Mutating a nanobody against a mycobacterial DUF732 domain-containing protein

Target, a DUF732 domain-containing protein from an unclassified Mycobacterium: MFTNRFTKSIAATALAAGTLGLATIVGTGAAQAESVDDSFVTTLAQAGIPQIKPEFEIMAGHAVCQNLDEGTTNPDRVLASFVAKRVFATYEQNRAMIVASMTAYCPQYLPQLHS

Starting nanobody, numbered sequentially along the chain: EVQLVESGGGLVQPGGSLRLSCAASGRTFSSLNMAWYRQAPGKGRELVAGIDTDGDTYYADSVKGRFTISRDNAKNTLYLQMNSLRPEDTAVYYCAASGPNPYPVLGVTRKNAAYWGQGTLVTVSS

In silico complex, binder last:
């Protein structure tokens, strides 16, 4: 009797692998999202994109993916729009934004980028 | 604050045409990316067409060549001209506008739309 209860209690509080983790152990969406966001912001900085407010770049990265999810555009068209409107100074900066956004938030679209 | 009111819905036969309007009030209309969404019975809302502040347009594949989105910034009005209507176009049509966006080149999405109208019903039936 004790073995089962102890094991399950400890599993539940410490382990609930679903639970320990549970909180800990299974990993949390928030911690993973922050790590992805940090990598995204770092990639943009390395491409020379100014980091005035990182939360705005993160919102824009999600918005790239949300526009692709709507089914009315594709990665090449999104990039062409960024370049045409000179969202960033260079083609490479605009491309880096689109690639980093998809890499971080919607990698299934990466094969559709041919530019 | 922005308020959006759709009009122009109704009953039409297959192959017919309708023109929807969306009157916007409140803050500067010309600074908003705008879109039409629709929701058929039992389905989620889907993007039909969008137009950005520069007048660039985008369309769902199912409506390309049949529907035309446009805006008149002097009248604070968004339009959807719907031609060659089909029974599958039957839905409630919604006007939507984006909220503040540091990258307005990106269009309206369901998740970034800050303002929605009440909808106008379009029925395409014999």
């Amino acid at each position: 009797m004790f073995t089962n209860r102890f094991t399950k209690s400890i599993a539940a509080t410490a382990l609930a692998a679903g639970t320990l983790g549970l909180a800990t152990i299974v990993g949390t969406g928030a911690a993973q999202a922050e790590s992805v966001d940090d990598s995204f912001v770092t990639t943009l900085a390395q491409a020379g994109i100014p980091q005035i407010k990182p939360e705005f770049e993160i919102m824009a990265g999600h918005a790239v993916c949300q526009n692709l999810d709507e089914g009315t555009t594709n990665p090449d068209r999104v990039l062409a729009s960024f370049v045409a409107k000179r969202v960033f100074a260079t083609y490479e900066q605009n491309r880096a934004m689109i690639v980093a956004s998809m890499t971080a938030y919607c990698p299934q679209y990466l094969p559709q980028l041919h530019s | 604050e922005v308020q959006l009111v759709e009009s122009g819905g109704g009953l039409v036969q297959p192959g017919g045409s309708l023109r929807l309007s969306c009157a916007a009030s409140g803050r500067t209309f010309s600074s908003l990316n705008m879109a039409w969404y629709r929701q058929a019975p039992g389905k989620g809302r889907e993007l039909v067409a969008g137009i950005d502040t520069d007048g660039d347009t985008y369309y769902a594949d199912s409506v390309k060549g049949r529907f035309t989105i446009s805006r008149d910034n002097a009248k604070n009005t968004l339009y959807l001209q719907m031609n060659s209507l089909r029974p599958e176009d039957t839905a409630v049509y919604y006007c939507a506008a984006s909220g503040p966006n540091p990258y307005p080149v990106l269009g309206v999405t369901r998740k970034n739309a800050a303002y929605w109208g009440q909808g106008t019903l379009v029925t395409v039936s014999s």

All structures and binding outcomes here are computed predictions, and none has been checked by experiment.

1. Problem: The binder's Tyr59, in CDR2, grazes target Thr72, while its Leu106, in CDR3, nestles against target Ala63, Val64, Asn67 and Phe82. Does Y59L+L106Q make the nanobody a weaker binder? Solution: Yes, it is predicted to be weaker, and the starting sequence remains the working design. No reliable pose emerges. A polar amide probably suits the largely nonpolar patch less well than leucine, though either mutation could contribute.

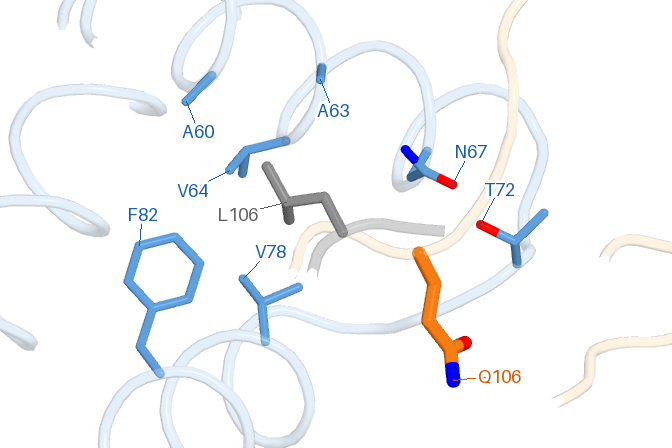
L106Q is shown among target Ala60, Ala63, Val64, Asn67 and Phe82, with the old side chain gray, the new one orange and target residues blue. Throughout, dashed lines are the polar contacts of just the one model drawn; some don't hold up in repeat predictions, and the text doesn't count them.

2. Problem: In CDR3, Val105 rests on target Ser81, Phe82, Lys85 and Val87, Leu106 covers the patch around target Val64, and Val108 brushes target Glu70. Does V105S+L106I+V108H improve recognition? Solution: No, predicted recognition worsens greatly, and the mutations are dropped. The binder cannot be placed with confidence. Removing one hydrophobic side chain and reshaping its neighbor may spoil the fit, but the three effects cannot be separated.

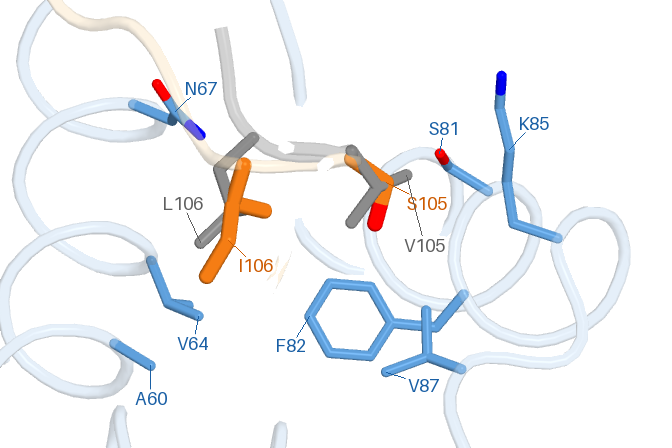
L106I and V105S are shown with target Val64, Asn67, Ser81, Phe82, Lys85 and Val87.

3. Problem: Asp54 in CDR2 forms a salt bridge with target Lys85. Could D54W boost affinity? Solution: Yes, predicted binding improves, and D54W enters the working design. Tryptophan lies against Lys85, and new hydrogen bonds join the backbone of binder Thr57 to target Arg77 and binder Tyr103 to target Glu57. Binder Asp52 and Asp56 already pair with the lysine, so a ring covering its hydrocarbon stem may be worth more than a third negative charge.

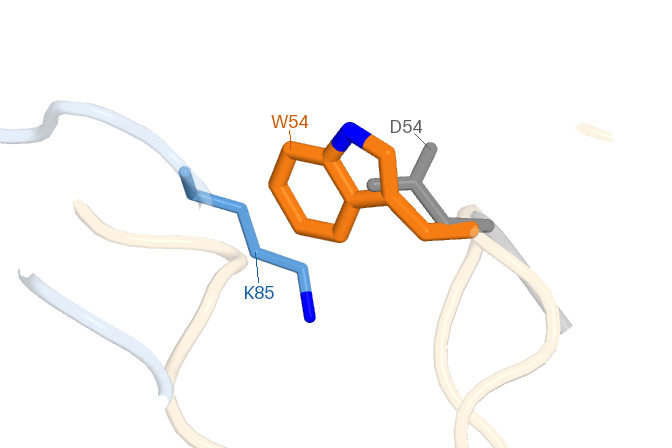
D54W is shown beside target Lys85.

4. Problem: In CDR3, Asn101 has no lasting target contact, while Gly107 and Arg110 make backbone hydrogen bonds to target Asn67 and Glu70, respectively. Does N101L+G107F+R110Y weaken binding? Solution: No, it strengthens modelled binding, and all three are carried forward. Both backbone bonds survive, Leu101 meets target Met59, and Phe107 settles on target Thr72. Binder Leu47 leaves that threonine, and binder Val105 leaves target Ser81. Added nonpolar packing plausibly explains the gain, although no single mutation can be credited.

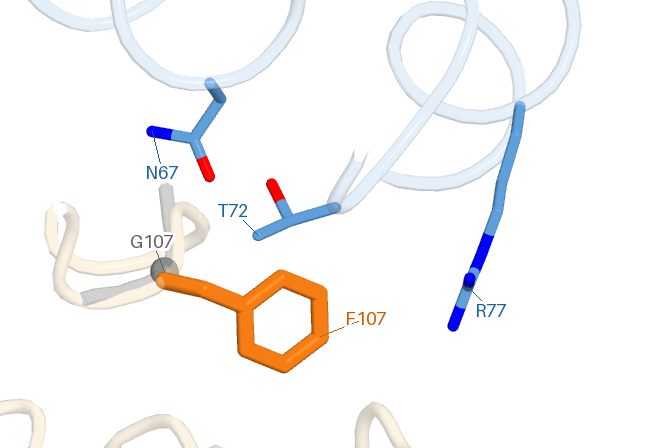
G107F is shown with target Asn67, Thr72 and Arg77.

5. Problem: The binder's Tyr110 holds target Glu70 through a backbone hydrogen bond. Does Y110H leave binding better or worse than in the working design? Solution: Neither; predicted binding is about equal, and Tyr110 stays. Histidine makes the same bond, as arginine did, which suggests that the main chain matters more here than the side chain.

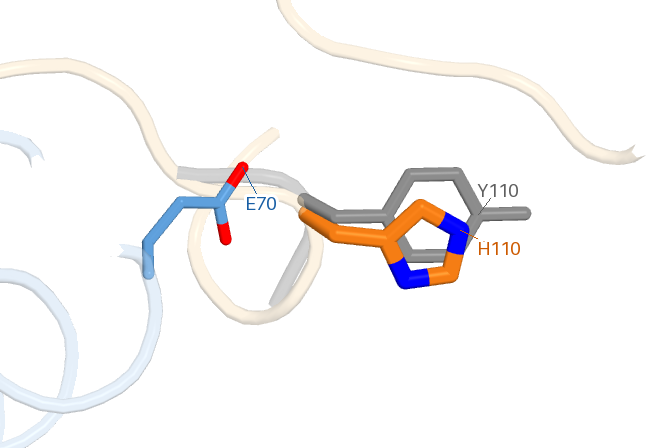
Y110H is shown beside target Glu70.

6. Problem: Binder Asp52 pairs with target Lys85, and binder Tyr103 lies against target Ala60, Val87, Phe88 and Met97. Binder Phe107 touches target Thr72 and bonds through its backbone to target Asn67. What is the verdict on D52G+Y103A+F107R? Solution: Highly detrimental in the prediction, so the working design stands. The model finds no trustworthy arrangement. Giving up a salt bridge and two aromatic rings at once probably removes too much of the interface.

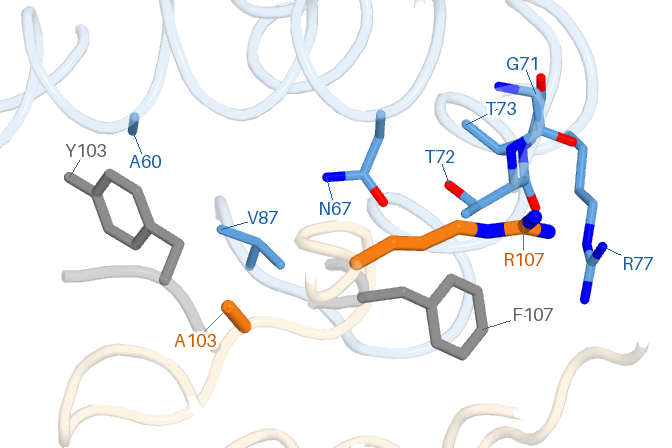
Y103A and F107R are laid onto the earlier design's pose, near target Ala60, Asn67, Thr72, Arg77 and Val87.

7. Problem: Binder Trp54 leans on target Lys85, and the ring of binder Phe107 on target Thr72. Does W54D+F107G, which restores two starting residues, make a weaker binder? Solution: Yes, a far weaker one by prediction, and both aromatic residues stay. Asp54 regains its salt bridge and Gly107 keeps the backbone bond, but binder Tyr58, Leu101 and Val105 lose their respective contacts with target Thr72, Met59 and Val87. Binder Lys64 also approaches the like charge of target Arg77, and some new packing elsewhere fails to compensate. The rings may help seat the wider interface, though only Trp54 has been tested alone.

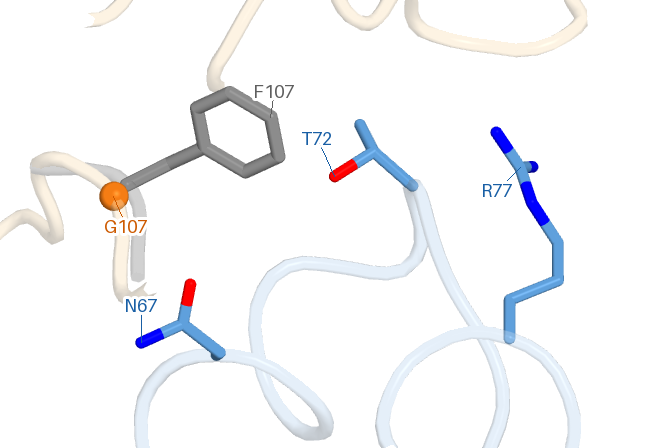
F107G is shown with target Asn67, Thr72 and Arg77.

8. Problem: Lys111 in CDR3 lies along target Gln66. Does K111R confer better recognition? Solution: No, computed recognition worsens, and lysine is retained. Arginine only skims target Gln66 and Asp69. Binder Leu101 parts from target Met59 and binder Leu106 from target Phe82, while binder Pro102 and Val105 pick up contacts. Since the charge is unchanged, the broader guanidinium group may be nudging the loop out of position.

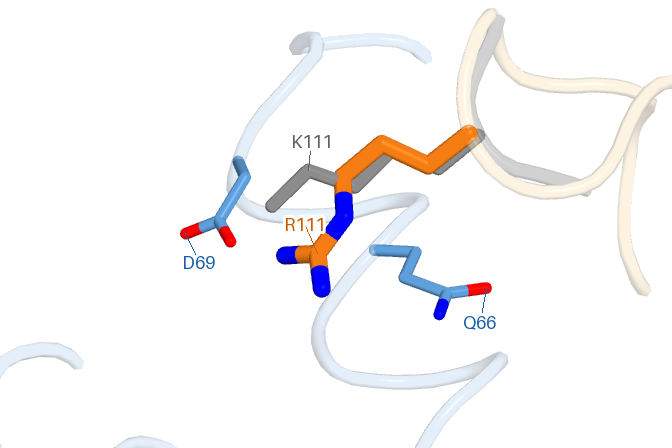
K111R is shown with target Gln66 and Asp69.

9. Problem: Asp56 in CDR2 makes a salt bridge to target Lys85. Could D56I raise affinity? Solution: No, expected binding falls sharply, and Asp56 is kept. No dependable pose is found. Isoleucine cannot balance the lysine's charge, so this salt bridge appears much harder to spare than the one at binder position 54.

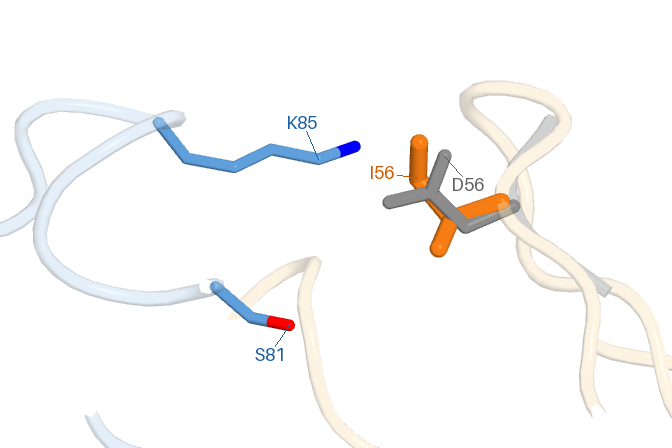
D56I is shown with target Ser81 and Lys85.

10. Problem: Binder Tyr103 contacts target Ala60, Val87, Phe88 and Met97, and binder Leu106 contacts target Ala63, Val64, Asn67 and Phe82. Does Y103N+L106F weaken binding? Solution: Yes, predicted binding is much weaker, and neither mutation is adopted. Asn103 finds no stable partner, and binder Val105 loses target Val87, whereas Phe106 keeps all of leucine's partners except Asn67. Loss of the tyrosine ring is a likely cause, but crowding by phenylalanine cannot be excluded.

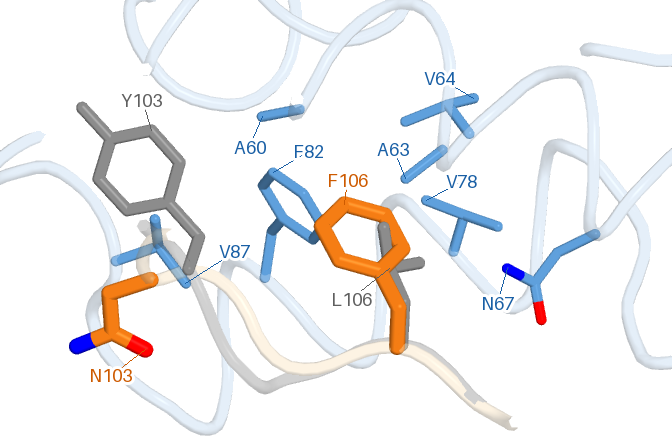
L106F and Y103N are shown with target Ala60, Ala63, Val64, Asn67, Phe82 and Val87.

11. Problem: Tyr58 in CDR2 sits on the target loop at Gly71 and Thr72, and Pro100 in CDR3 just reaches target Met59. Does Y58T+P100G leave binding better or worse? Solution: Better, according to the prediction, and both join the working design. Thr58 stays against target Thr72 and adds a hydrogen bond to its backbone. Gly100 makes no consistent contact, and binder Leu101 loses target Met59. A short side chain bearing a hydroxyl may suit the loop's exposed backbone, though glycine's flexibility could also help.

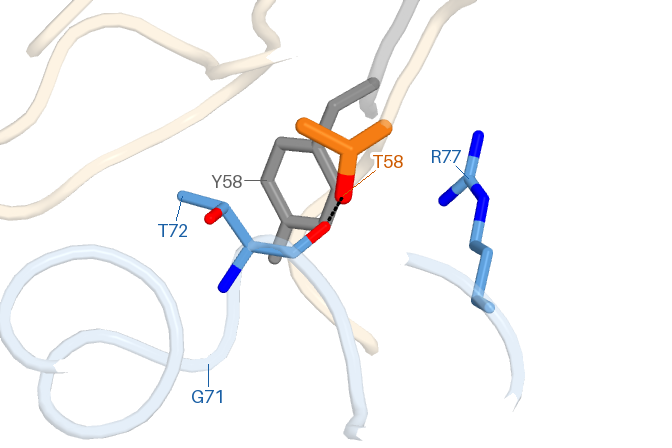
Y58T is shown with target Gly71, Thr72 and Arg77.

12. Problem: Binder Thr58 now both touches target Thr72 and bonds to its backbone. What is the verdict on T58I? Solution: Strongly detrimental to modelled binding, so threonine remains. Isoleucine preserves the packing but lacks the hydrogen bond, and binder Phe107 comes away from target Thr72 and Arg77, despite new contacts elsewhere. Both side chains branch at the beta carbon, so the lost hydroxyl is the likely explanation, perhaps along with the extra bulk.

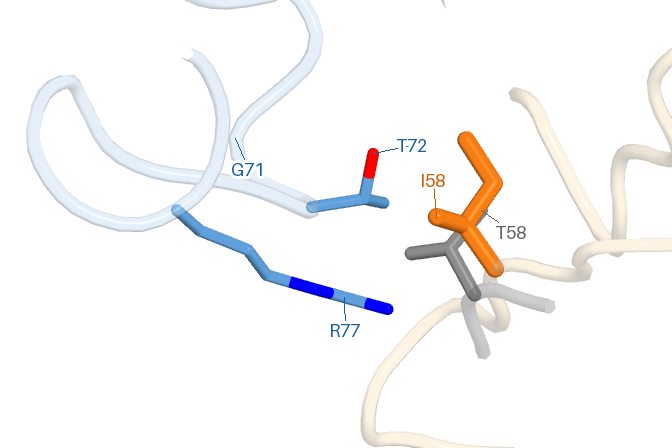
T58I is shown with target Gly71, Thr72 and Arg77.

13. Problem: Binder Leu106 still covers target Ala63, Val64, Asn67 and Phe82, while binder Val108 lightly meets target Glu70 and Thr72. Does L106Q+V108Y make a weaker binder? Solution: Yes, it is predicted to be far weaker, and both mutations are discarded. The binder's placement is uncertain. As in step 1, suspicion falls on glutamine in a hydrophobic site, but a second mutation again clouds the cause.

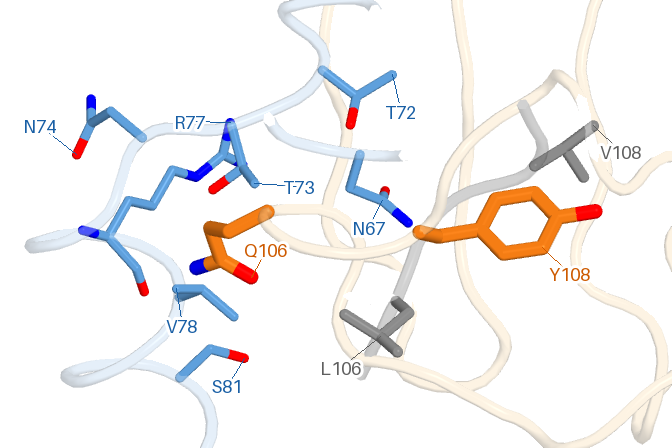
L106Q and V108Y are laid onto the earlier design's pose, near target Asn67, Thr72, Arg77 and Val78.

14. Problem: In CDR3, Gly99 has no persistent target contact, and Asn112 only grazes target Gln66 and Asn67. Does G99L+N112T improve recognition? Solution: Yes, predicted recognition improves, and both are carried forward. Leu99 has no steady partner and Thr112 merely brushes target Gln66, so their own contacts do not explain the gain. Elsewhere, binder Leu101 regains target Met59, and binder Pro104 gains target Ser81 and Phe82. Binder Asp52 loses its salt bridge, while binder Tyr37 and Val105 stop packing against target Glu70 and Phe82, respectively. The mutations may act indirectly by reshaping CDR3.

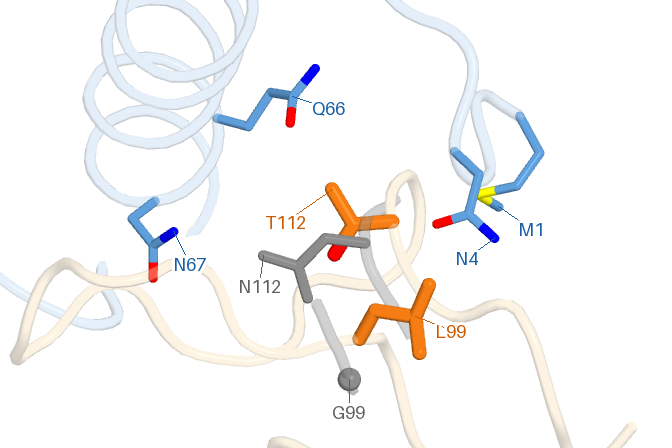
N112T and G99L are shown with target Met1, Asn4, Gln66 and Asn67.

15. Problem: Binder Leu106 now rests on target Ala63 and Val64. Could L106Q alone boost affinity? Solution: No, computed binding drops steeply, and leucine stays. Glutamine touches target Ala60 and Ala63 and hydrogen-bonds to the Ala60 backbone, but loses Val64. The new bond probably cannot repay the cost of burying an amide and surrendering leucine's hydrophobic fit.

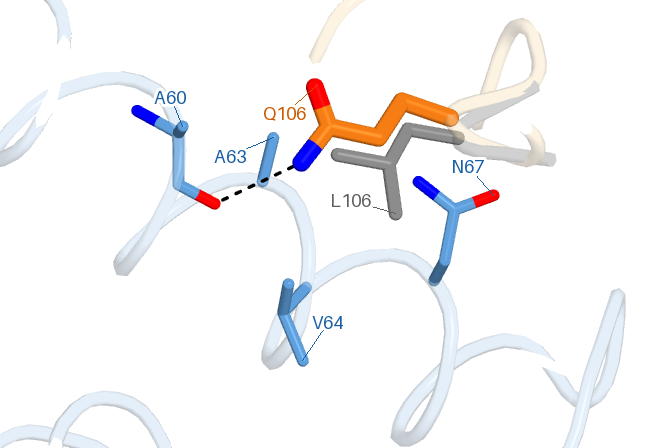
L106Q is shown with the old binder laid onto the new pose, beside target Ala60, Ala63, Val64 and Asn67.

The best design comes from step 14. It carries D54W+Y58T+G99L+P100G+N101L+G107F+R110Y+N112T, has a confidently modelled interface, and is predicted to bind far better than the starting nanobody.

Final sequence: EVQLVESGGGLVQPGGSLRLSCAASGRTFSSLNMAWYRQAPGKGRELVAGIDTWGDTTYADSVKGRFTISRDNAKNTLYLQMNSLRPEDTAVYYCAASLGLPYPVLFVTYKTAAYWGQGTLVTVSS

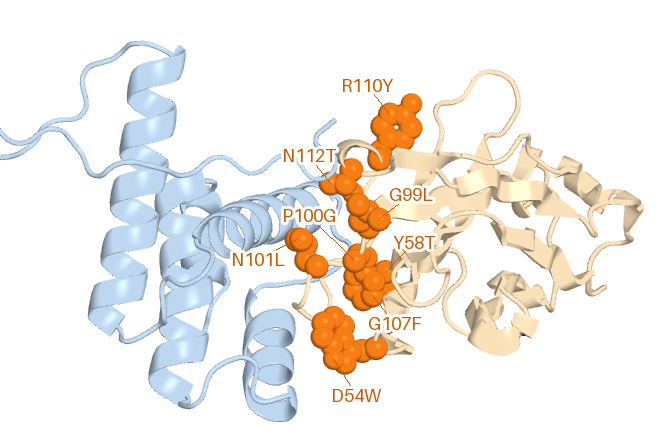
The whole final complex is shown with the target pale blue, the binder pale orange and the side chains that differ from the start as orange spheres.

Against this target, the predictions favor a hydrophobic CDR3 spread over the helices and neighboring loops. Leucine at binder position 106, against target Ala63 and Val64, has the most direct support. Combined mutations also point to an aromatic residue at 103, facing target Ala60, Phe82, Val87 and Phe88, and to nonpolar side chains at 101, 105 and 107. The backbone at 107 and 110 bonds to target Asn67 and Glu70, and 110 accepts tyrosine or histidine about equally.

In CDR2, the predictions favor tryptophan at 54 and aspartate at 56, offering target Lys85 both packing and an opposite charge, with threonine at 58 to bond to the backbone of target Thr72. They argue against glutamine at binder position 106, isoleucine at 56 or 58, arginine at 111 and, less certainly, small side chains at 103 or serine at 105.